Recognition of a Rhodococcus DUF3263 protein by an antibody Fv

A protein surface that mixes histidines, arginines and carboxylates poses a chemical problem: its polar groups are well solvated, and a binder must compensate for the water it displaces. The site considered here, formed by helices and loops of a DUF3263 domain-containing protein from Rhodococcus, is such a surface. All structures and outcomes described are computed, not measured.

Target sequence: MRRPAPARRYTAYSGFAGIRLREERELVTFAARWYPFGGASAEDIMLTFGLQPSLYYTRLGHVLDHHTSNELGVSPEMHSLLRKRCRVHRCR

Starting antibody Fv: VH: QVQLVQSGAEVKKPGASVKVSCKASGYSIDSGYHHWVRQAPGQGLEWIGKISPYYNTIHFNQKFEDRATLTVDRSTSTVYMELSSLRSEDTAVYYCAKSTAGRMDYWGQGTTVTVSS VL: DIQMTQSPSSLSASVGDRVTITCRTSGNIYGYLAWYQQKPGKAPKLLIYNAKYLQDAVPSRFSGSGSGTDYTLTISSLQPEDFATYYCQHSGTSLWTFGGGTKVEIK

Modelled complex:
Amino acid sequence: MRRPAPARRYTAYSGFAGIRLREERELVTFAARWYPFGGASAEDIMLTFGLQPSLYYTRLGHVLDHHTSNELGVSPEMHSLLRKRCRVHRCR
Amino acid sequence: QVQLVQSGAEVKKPGASVKVSCKASGYSIDSGYHHWVRQAPGQGLEWIGKISPYYNTIHFNQKFEDRATLTVDRSTSTVYMELSSLRSEDTAVYYCAKSTAGRMDYWGQGTTVTVSS
Amino acid sequence: DIQMTQSPSSLSASVGDRVTITCRTSGNIYGYLAWYQQKPGKAPKLLIYNAKYLQDAVPSRFSGSGSGTDYTLTISSLQPEDFATYYCQHSGTSLWTFGGGTKVEIK
Repeated sequence: MRRPAPARRYTAYSGFAGIRLREERELVTFAARWYPFGGASAEDIMLTFGLQPSLYYTRLGHVLDHHTSNELGVSPEMHSLLRKRCRVHRCR
Repeated sequence: QVQLVQSGAEVKKPGASVKVSCKASGYSIDSGYHHWVRQAPGQGLEWIGKISPYYNTIHFNQKFEDRATLTVDRSTSTVYMELSSLRSEDTAVYYCAKSTAGRMDYWGQGTTVTVSS
Repeated sequence: DIQMTQSPSSLSASVGDRVTITCRTSGNIYGYLAWYQQKPGKAPKLLIYNAKYLQDAVPSRFSGSGSGTDYTLTISSLQPEDFATYYCQHSGTSLWTFGGGTKVEIK
């Protein structure tokens, strides 16, 4: 059986801020827009992202956990409120 | 609750490698970054690097870039740090930590690595 | 890389004193600074995040302030359990860094 080559060290992945961060900002911006109204409806989520609500909130939660409010273009207060909303929806 | 449990103490000779594990529970391994931070006796905290399983990205403190390897085993929710070509100055307590939005809010108990002849 | 300068490196104070610890950065970190408390033999504990927000269950005598490159941690009335080492940490870039630490000792 062939042994794998020794693992090489990883360097910083400098490209994560580009197109992916832009898409992640869109998720957060949409969530922030609908937050005062109790959150977006399942229909609005599907029309905008093609996602079921459970997957939408899972992804939104991961984005909020990885990025600061400045990187996402929301206030620290909104960032915190959205994280709390995601915890509620992920637990159903 | 969120919990990070690290592997036990290690004693190594100079030139060897060490691999420390950090088992995560109470949250998805995709939630935020997992960090490694060390502290030599009587010294401050030194950031080694971080891994995001969600983004599949790794960032290192330049000091460790050539000697450190970070990996994740998703099936066991365990993050690993391997440090090669050990020297006596690598003697330290090694911590894993989980971050959320720029802050390390959960920490493992620490793993003492001693490098001596 | 962002360099962090934390001062003082140590200080002596009495119970009830107001204690101020500073952290200065070589470049703007836009308020993405956290403060940690560490007691001997224990992992660090998060106190303050985003320069000024108190982590859950942290006593209100702890506060943080600052912006740009200058940040402070203040303990308004030092208690016996606050004798520890304090660290700042930035997340203003993808490469995170800790300050050198400030040991707070009883006078």

Residues are numbered sequentially along each chain. At the start, heavy-chain Gly32, Tyr33, Ser52, Tyr54 and Tyr55 surround target His66, heavy-chain CDR3 meets target Asp65 and Arg83, and the light chain reaches target Thr68, Asn70, Pro76 and Glu77. Each variant is made from, and compared with, the best design so far, called the template.

Swapping heavy-chain Thr57 to Glu, in CDR2, gives a variant that is superior by the score. The threonine has no stable contact with the target, whereas the glutamate, in a shifted pose, lies against target Tyr10 and forms a salt bridge with Arg20. Its added reach and negative charge probably outweigh the loss of packing between heavy-chain Thr100 and target Asp65. This variant becomes the template.

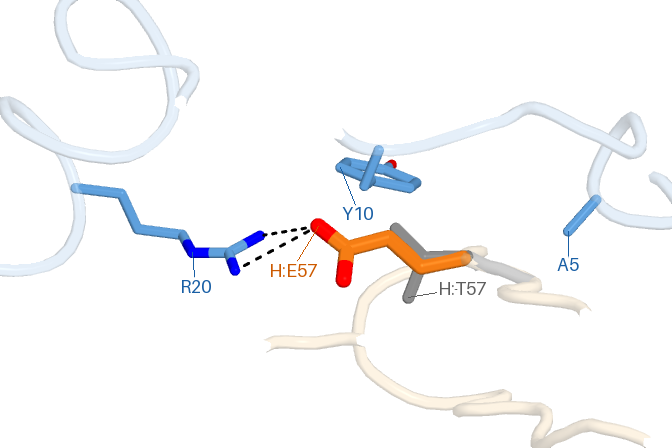
Heavy-chain Thr57 to Glu near target Ala5, Tyr10 and Arg20, with the old binder laid onto the new pose, the old side chain gray, the new one orange and target residues blue. Only one of the repeated predictions is pictured each time, with dashes for its possible hydrogen bonds; a bond that most other predictions lack is treated as absent in the text.

The neighboring swap, heavy-chain Asn56 to Phe, is predicted to be tolerated, with essentially no change. The asparagine's hydrogen bond to the backbone of target Ala5 disappears, the pose moves, and the phenyl ring finds no lasting partner. That bond appears to contribute little, and the template keeps Asn56.

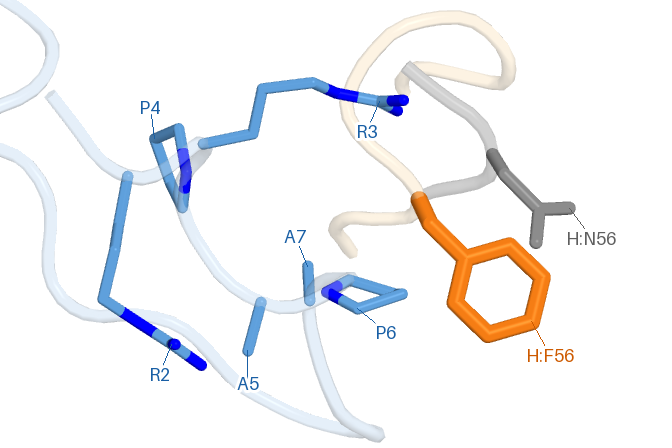
Heavy-chain Asn56 to Phe beside the target segment from Arg2 to Ala7.

A variant combining heavy-chain Ser28 to Gly, light-chain Tyr32 to Ser and light-chain Ser94 to Asp is predicted to be advantageous. In light-chain CDR1, Tyr32 rests on target Thr68, Asn70 and Glu71 and hydrogen-bonds to the Glu71 backbone; serine only grazes Thr68 and Asn70. In heavy-chain CDR1, position 28 loses a marginal contact with target His62, and Asp30 stops packing there. Light-chain position 94, in CDR3, has no steady contact before or after. These losses do not explain the gain, and no single swap can be credited. All three enter the template.

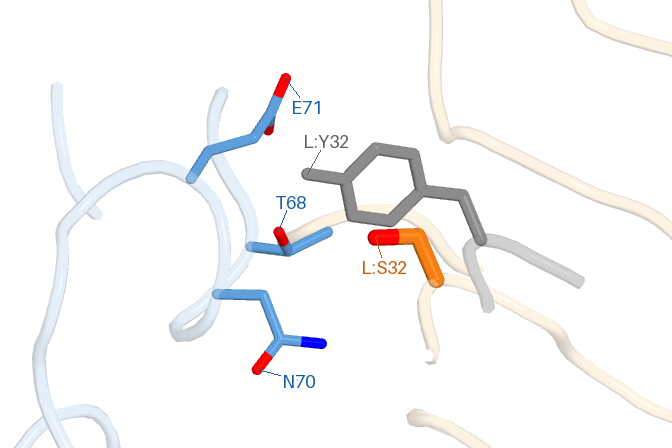
Light-chain Tyr32 to Ser with target Thr68, Asn70 and Glu71.

Heavy-chain Gly32 to Pro, in CDR1, is predicted to be severely damaging. The glycine backbone hydrogen-bonds to target His66, while the proline variant cannot be placed reliably on the target. Proline lacks an amide hydrogen and restricts backbone geometry, and either property could disrupt that bond. Glycine stays.

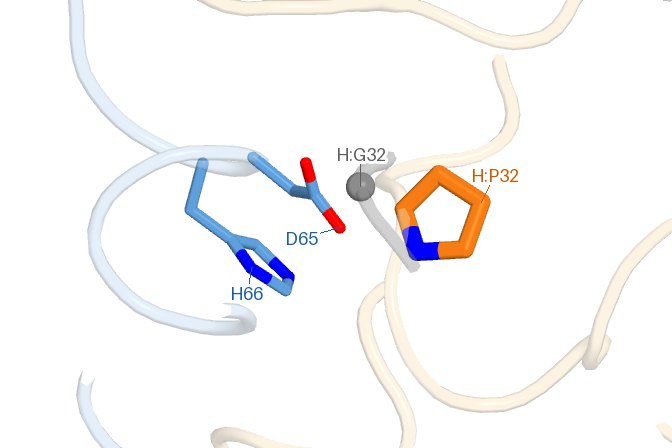
Heavy-chain Gly32 to Pro, overlaid on the template pose, with target Asp65 and His66.

With heavy-chain Tyr54 to Pro, the variant is far inferior by the score and is set aside. This CDR2 tyrosine lies against target His62 and His66, and no dependable pose emerges after the swap. The cause could be loss of the aromatic face, distortion of the loop, or both.

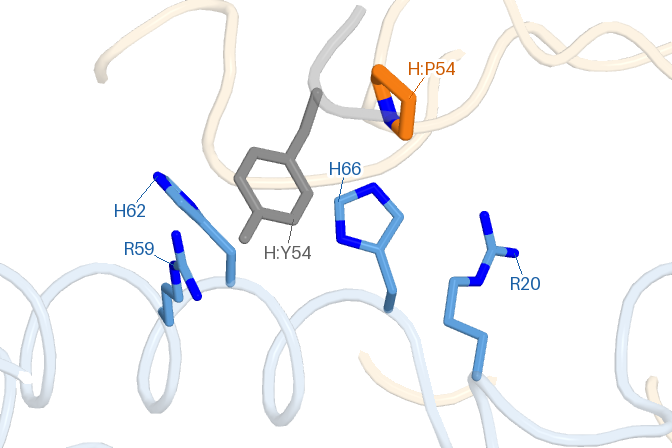
Heavy-chain Tyr54 to Pro, overlaid on the template pose, with target Arg20, Arg59, His62 and His66.

Changing heavy-chain Tyr55 to Arg is predicted to be highly damaging. The tyrosine, also in CDR2, fits against target Arg20, Glu24 and His66 while hydrogen-bonding to Glu24 and His67. Arginine might in principle pair with Glu24, but it removes the phenol ring and would bring positive charge near Arg20. The variant's placement is uncertain, so this explanation remains an inference. The template is unchanged.

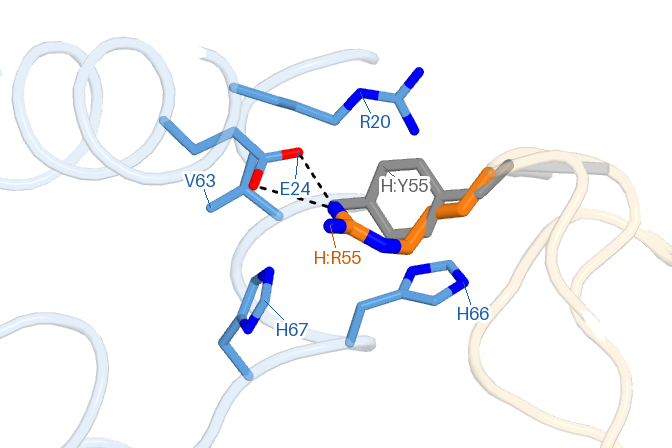
Heavy-chain Tyr55 to Arg among target Arg20, Glu24, His66 and His67.

In CDR3, heavy-chain Ala101 to Leu yields a variant that is greatly inferior by the score. Alanine makes a backbone-to-backbone hydrogen bond with target Asp65; with leucine, no trustworthy complex is obtained. Such a bond requires the main chains to approach closely, plausibly leaving too little room for a bulky side chain. Alanine is retained.

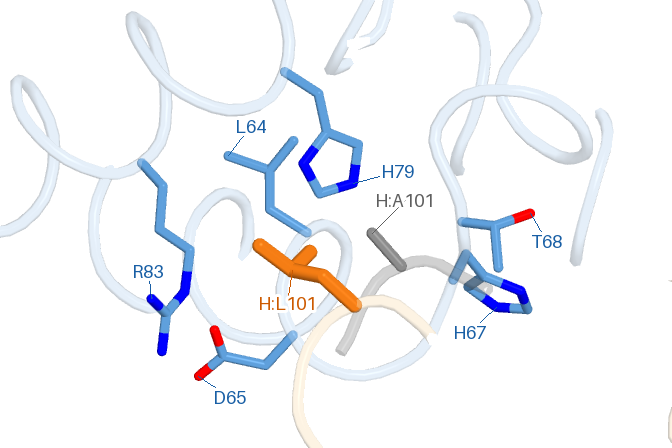
Heavy-chain Ala101 to Leu near target Leu64, Asp65, His79 and Arg83.

Heavy-chain Tyr54 to Gln is predicted to be strongly damaging. The ring's packing against target His62 and His66 gives way to an unresolved pose. Glutamine imposes none of proline's backbone restraint, so the two results together suggest that the tyrosine side chain itself matters, probably as a broad, flat partner for the imidazoles. Tyr54 remains.

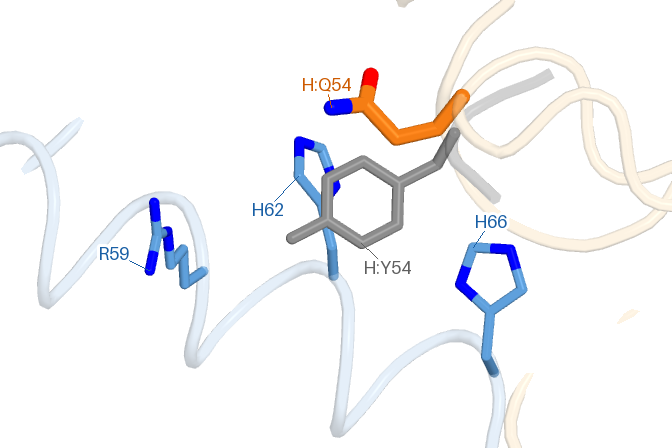
Heavy-chain Tyr54 to Gln, overlaid on the template pose, with target Arg59, His62 and His66.

Together, heavy-chain Tyr55 to Lys, heavy-chain Ile58 to Leu and light-chain Tyr53 to Phe make a variant far inferior by the score. All lie in CDR2 loops. In the template, Tyr55 bonds to target Glu24 and His67, Ile58 touches target Ala7 and pairs its backbone with those of Arg8 and Tyr10, and Tyr53 leans on target Pro76. The variant has no reliable pose and is dropped. Loss of Tyr55 is a reasonable suspect, given the arginine result, but the effects cannot be separated.

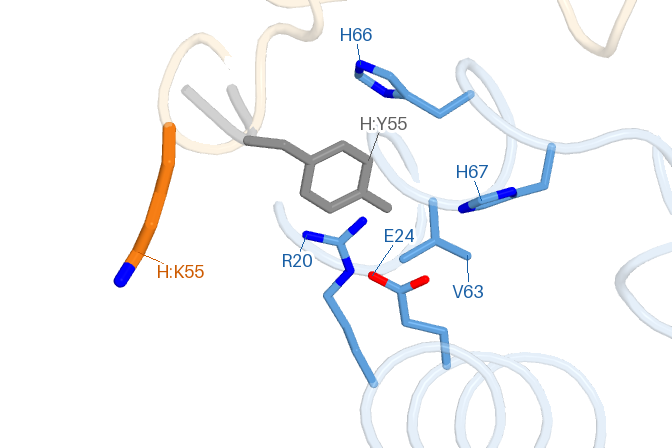
Heavy-chain Tyr55 to Lys, overlaid on the template pose, with target Arg20, Glu24, His66 and His67.

The heavy-chain combination of Asp30 to Arg, Ile58 to Leu and Thr100 to Ser is predicted to be very damaging. Beforehand, the Asp30 backbone hydrogen-bonds to target His62, Ile58 runs along the target's N-terminal loop, and Thr100 packs against target Arg83. Afterward, the complex is too uncertain to show which contact suffers. None of these swaps is kept.

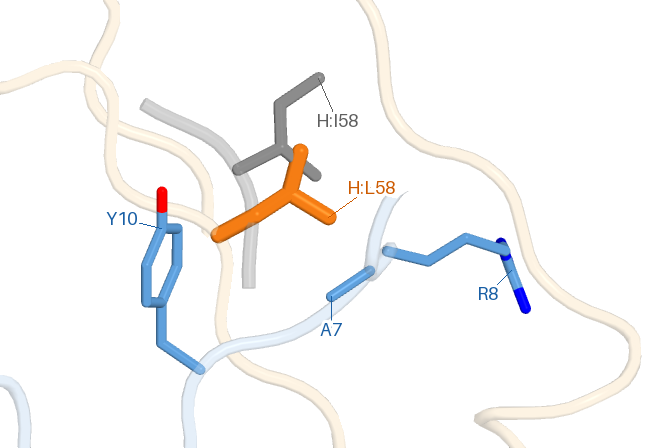
Heavy-chain Ile58 to Leu beside target Ala7, Arg8 and Tyr10.

On its own, heavy-chain Asp30 to Arg is far inferior by the score. The backbone bond to target His62 survives, but the pose shifts and heavy-chain Phe60 gains contact with target Arg3. These contacts do not account for the decline, although charge reversal may be unfavorable against an arginine-rich target. This swap could suffice to explain the preceding result, and the template keeps Asp30.

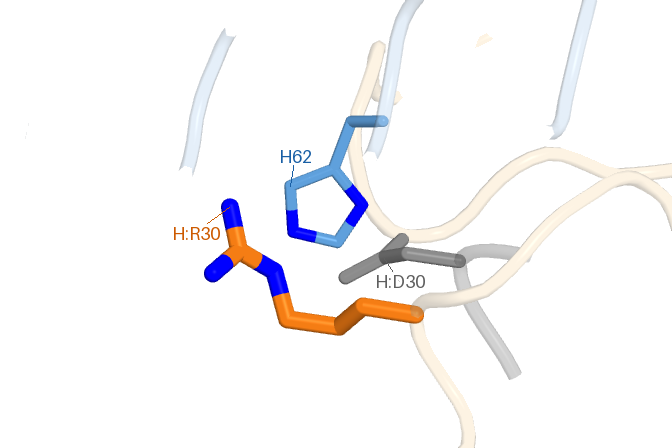
Heavy-chain Asp30 to Arg with target His62.

Light-chain Ser32 to Asp is predicted to be advantageous. Where serine merely brushes target Thr68 and Asn70, aspartate packs against and hydrogen-bonds to both. The pose adjusts, and heavy-chain Asp30 again rests on target His62. A compact carboxylate is a good acceptor for hydroxyl and amide donors, which probably explains its fit to this loop. The swap joins the template.

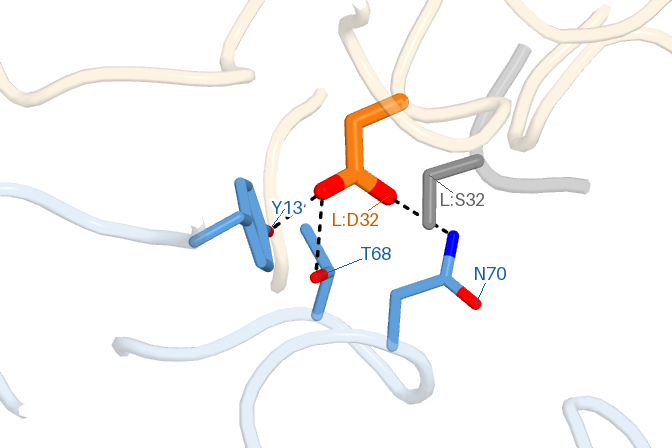
Light-chain Ser32 to Asp with target Tyr13, Thr68 and Asn70.

Swapping light-chain Asp32 to Tyr, the starting residue, leaves the variant greatly inferior by the score. Tyrosine spreads over target Phe16, Thr68, Asn70 and Glu71 and bonds to the Glu71 backbone, but gives up the hydrogen bonds to Thr68 and Asn70. Well-matched polar contacts appear to be worth more here than broad coverage, and aspartate stays.

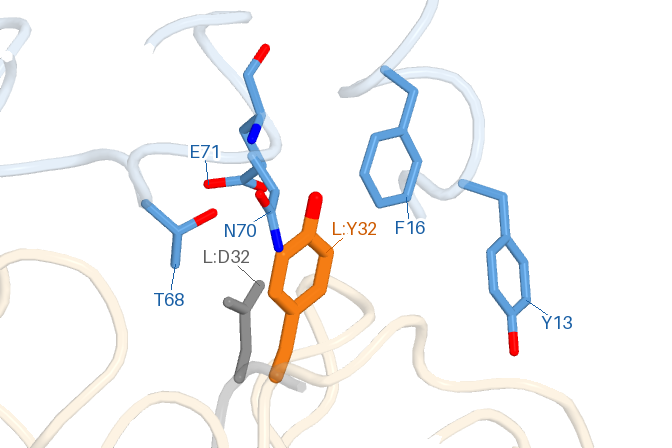
Light-chain Asp32 to Tyr among target Phe16, Thr68, Asn70 and Glu71.

A variant carrying heavy-chain Tyr33 to Ser, Glu57 to Asp and Thr100 to Tyr is far inferior by the score. Ser33 scarcely reaches target His66, against which the tyrosine packs. Asp57 preserves the salt bridge to target Arg20 but loses glutamate's packing and hydrogen bond with Tyr10. Tyr100 adds contact with target Asp65 while keeping Arg83. As the pose moves, heavy-chain Asp30 loses its packing on target His62, and heavy-chain Ser52 its bond to target His66. Loosening around the histidines and Tyr10 may be responsible, though no swap is isolated. The template stands.

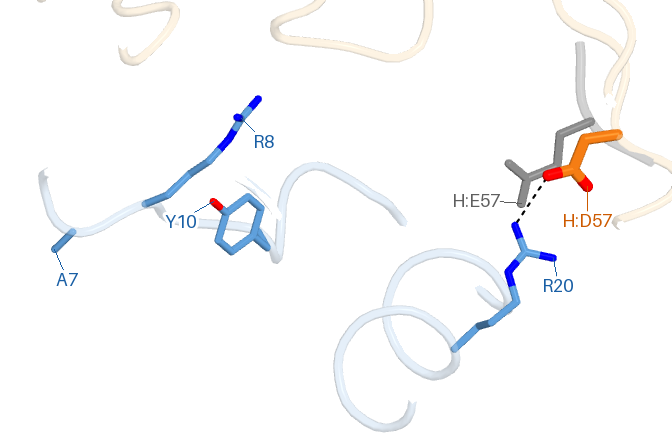
Heavy-chain Glu57 to Asp with target Ala7, Arg8, Tyr10 and Arg20.

Heavy-chain Tyr55 to Asp is predicted to be severely damaging. No credible pose replaces the tyrosine's network with target Arg20, Glu24, His66 and His67. Since neither a positive nor a negative substitute serves, the likely requirement is the phenol's combination of ring surface and hydrogen bonding. Tyr55 is retained.

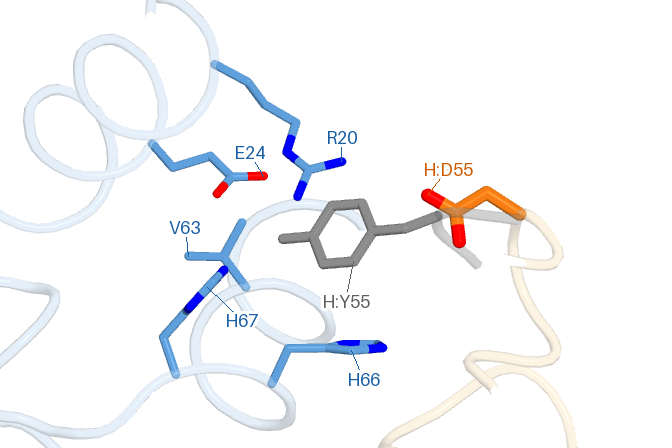
Heavy-chain Tyr55 to Asp, overlaid on the template pose, with target Arg20, Glu24, His66 and His67.

Combining heavy-chain Tyr33 to Leu with light-chain Asp32 to His and Asn50 to Ile is predicted to be highly damaging. The swaps remove the ring that meets target His66, the carboxylate that bonds to target Thr68 and Asn70, and a CDR2 amide that skims target Ser69 and Pro76. Without a well-defined pose or separate swaps, the damage cannot be apportioned, and the variant is discarded.

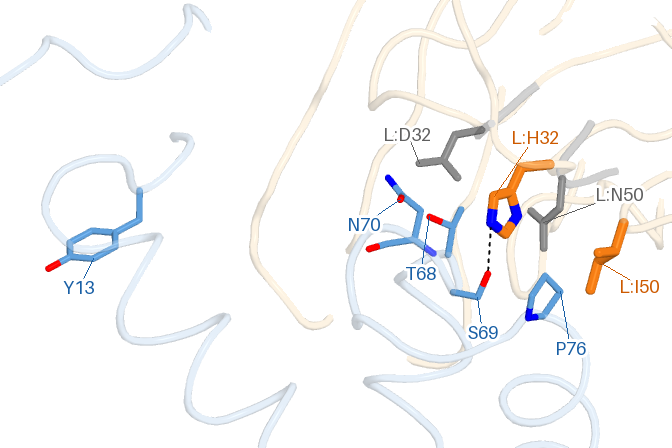
Light-chain Asp32 to His and Asn50 to Ile near target Thr68, Ser69, Asn70 and Pro76.

The best design overall carries heavy-chain Ser28 to Gly and Thr57 to Glu, with light-chain Tyr32 to Asp and Ser94 to Asp. It is far superior to the starting Fv by the score, and its interface is predicted with confidence.

Final sequence: VH: QVQLVQSGAEVKKPGASVKVSCKASGYGIDSGYHHWVRQAPGQGLEWIGKISPYYNEIHFNQKFEDRATLTVDRSTSTVYMELSSLRSEDTAVYYCAKSTAGRMDYWGQGTTVTVSS VL: DIQMTQSPSSLSASVGDRVTITCRTSGNIYGDLAWYQQKPGKAPKLLIYNAKYLQDAVPSRFSGSGSGTDYTLTISSLQPEDFATYYCQHSGTDLWTFGGGTKVEIK

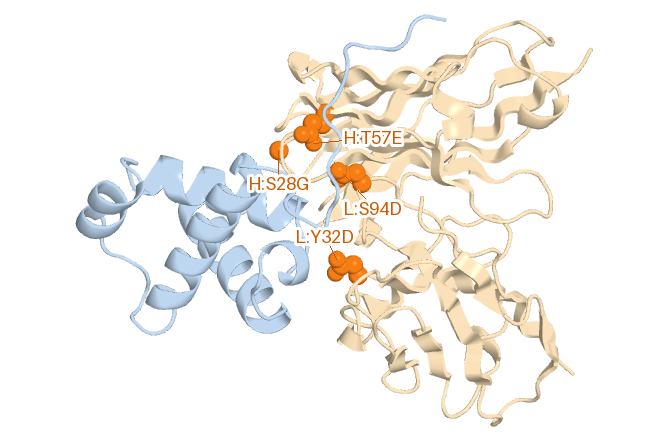
The whole final complex, with the target pale blue, the binder pale orange and side chains that differ from the start as orange spheres.

The predictions favor a binder that encloses target His62, His66 and His67 with aromatic rings and hydrogen bonds. Heavy-chain Tyr54 and Tyr55 carry this center, with Tyr33 and Ser52 in supporting contacts whose separate value is untested. Small residues are preferred at heavy-chain positions 32 and 101, where the backbone itself bonds to the target. On the flanks, the favored side chains are acidic: glutamate at heavy-chain 57 for target Tyr10 and Arg20, and aspartate at light-chain 32 for target Thr68 and Asn70. The predictions argue against trading the central tyrosines for the nonaromatic residues tried, and against proline at heavy-chain 32, leucine at heavy-chain 101, arginine at heavy-chain 30 and tyrosine at light-chain 32.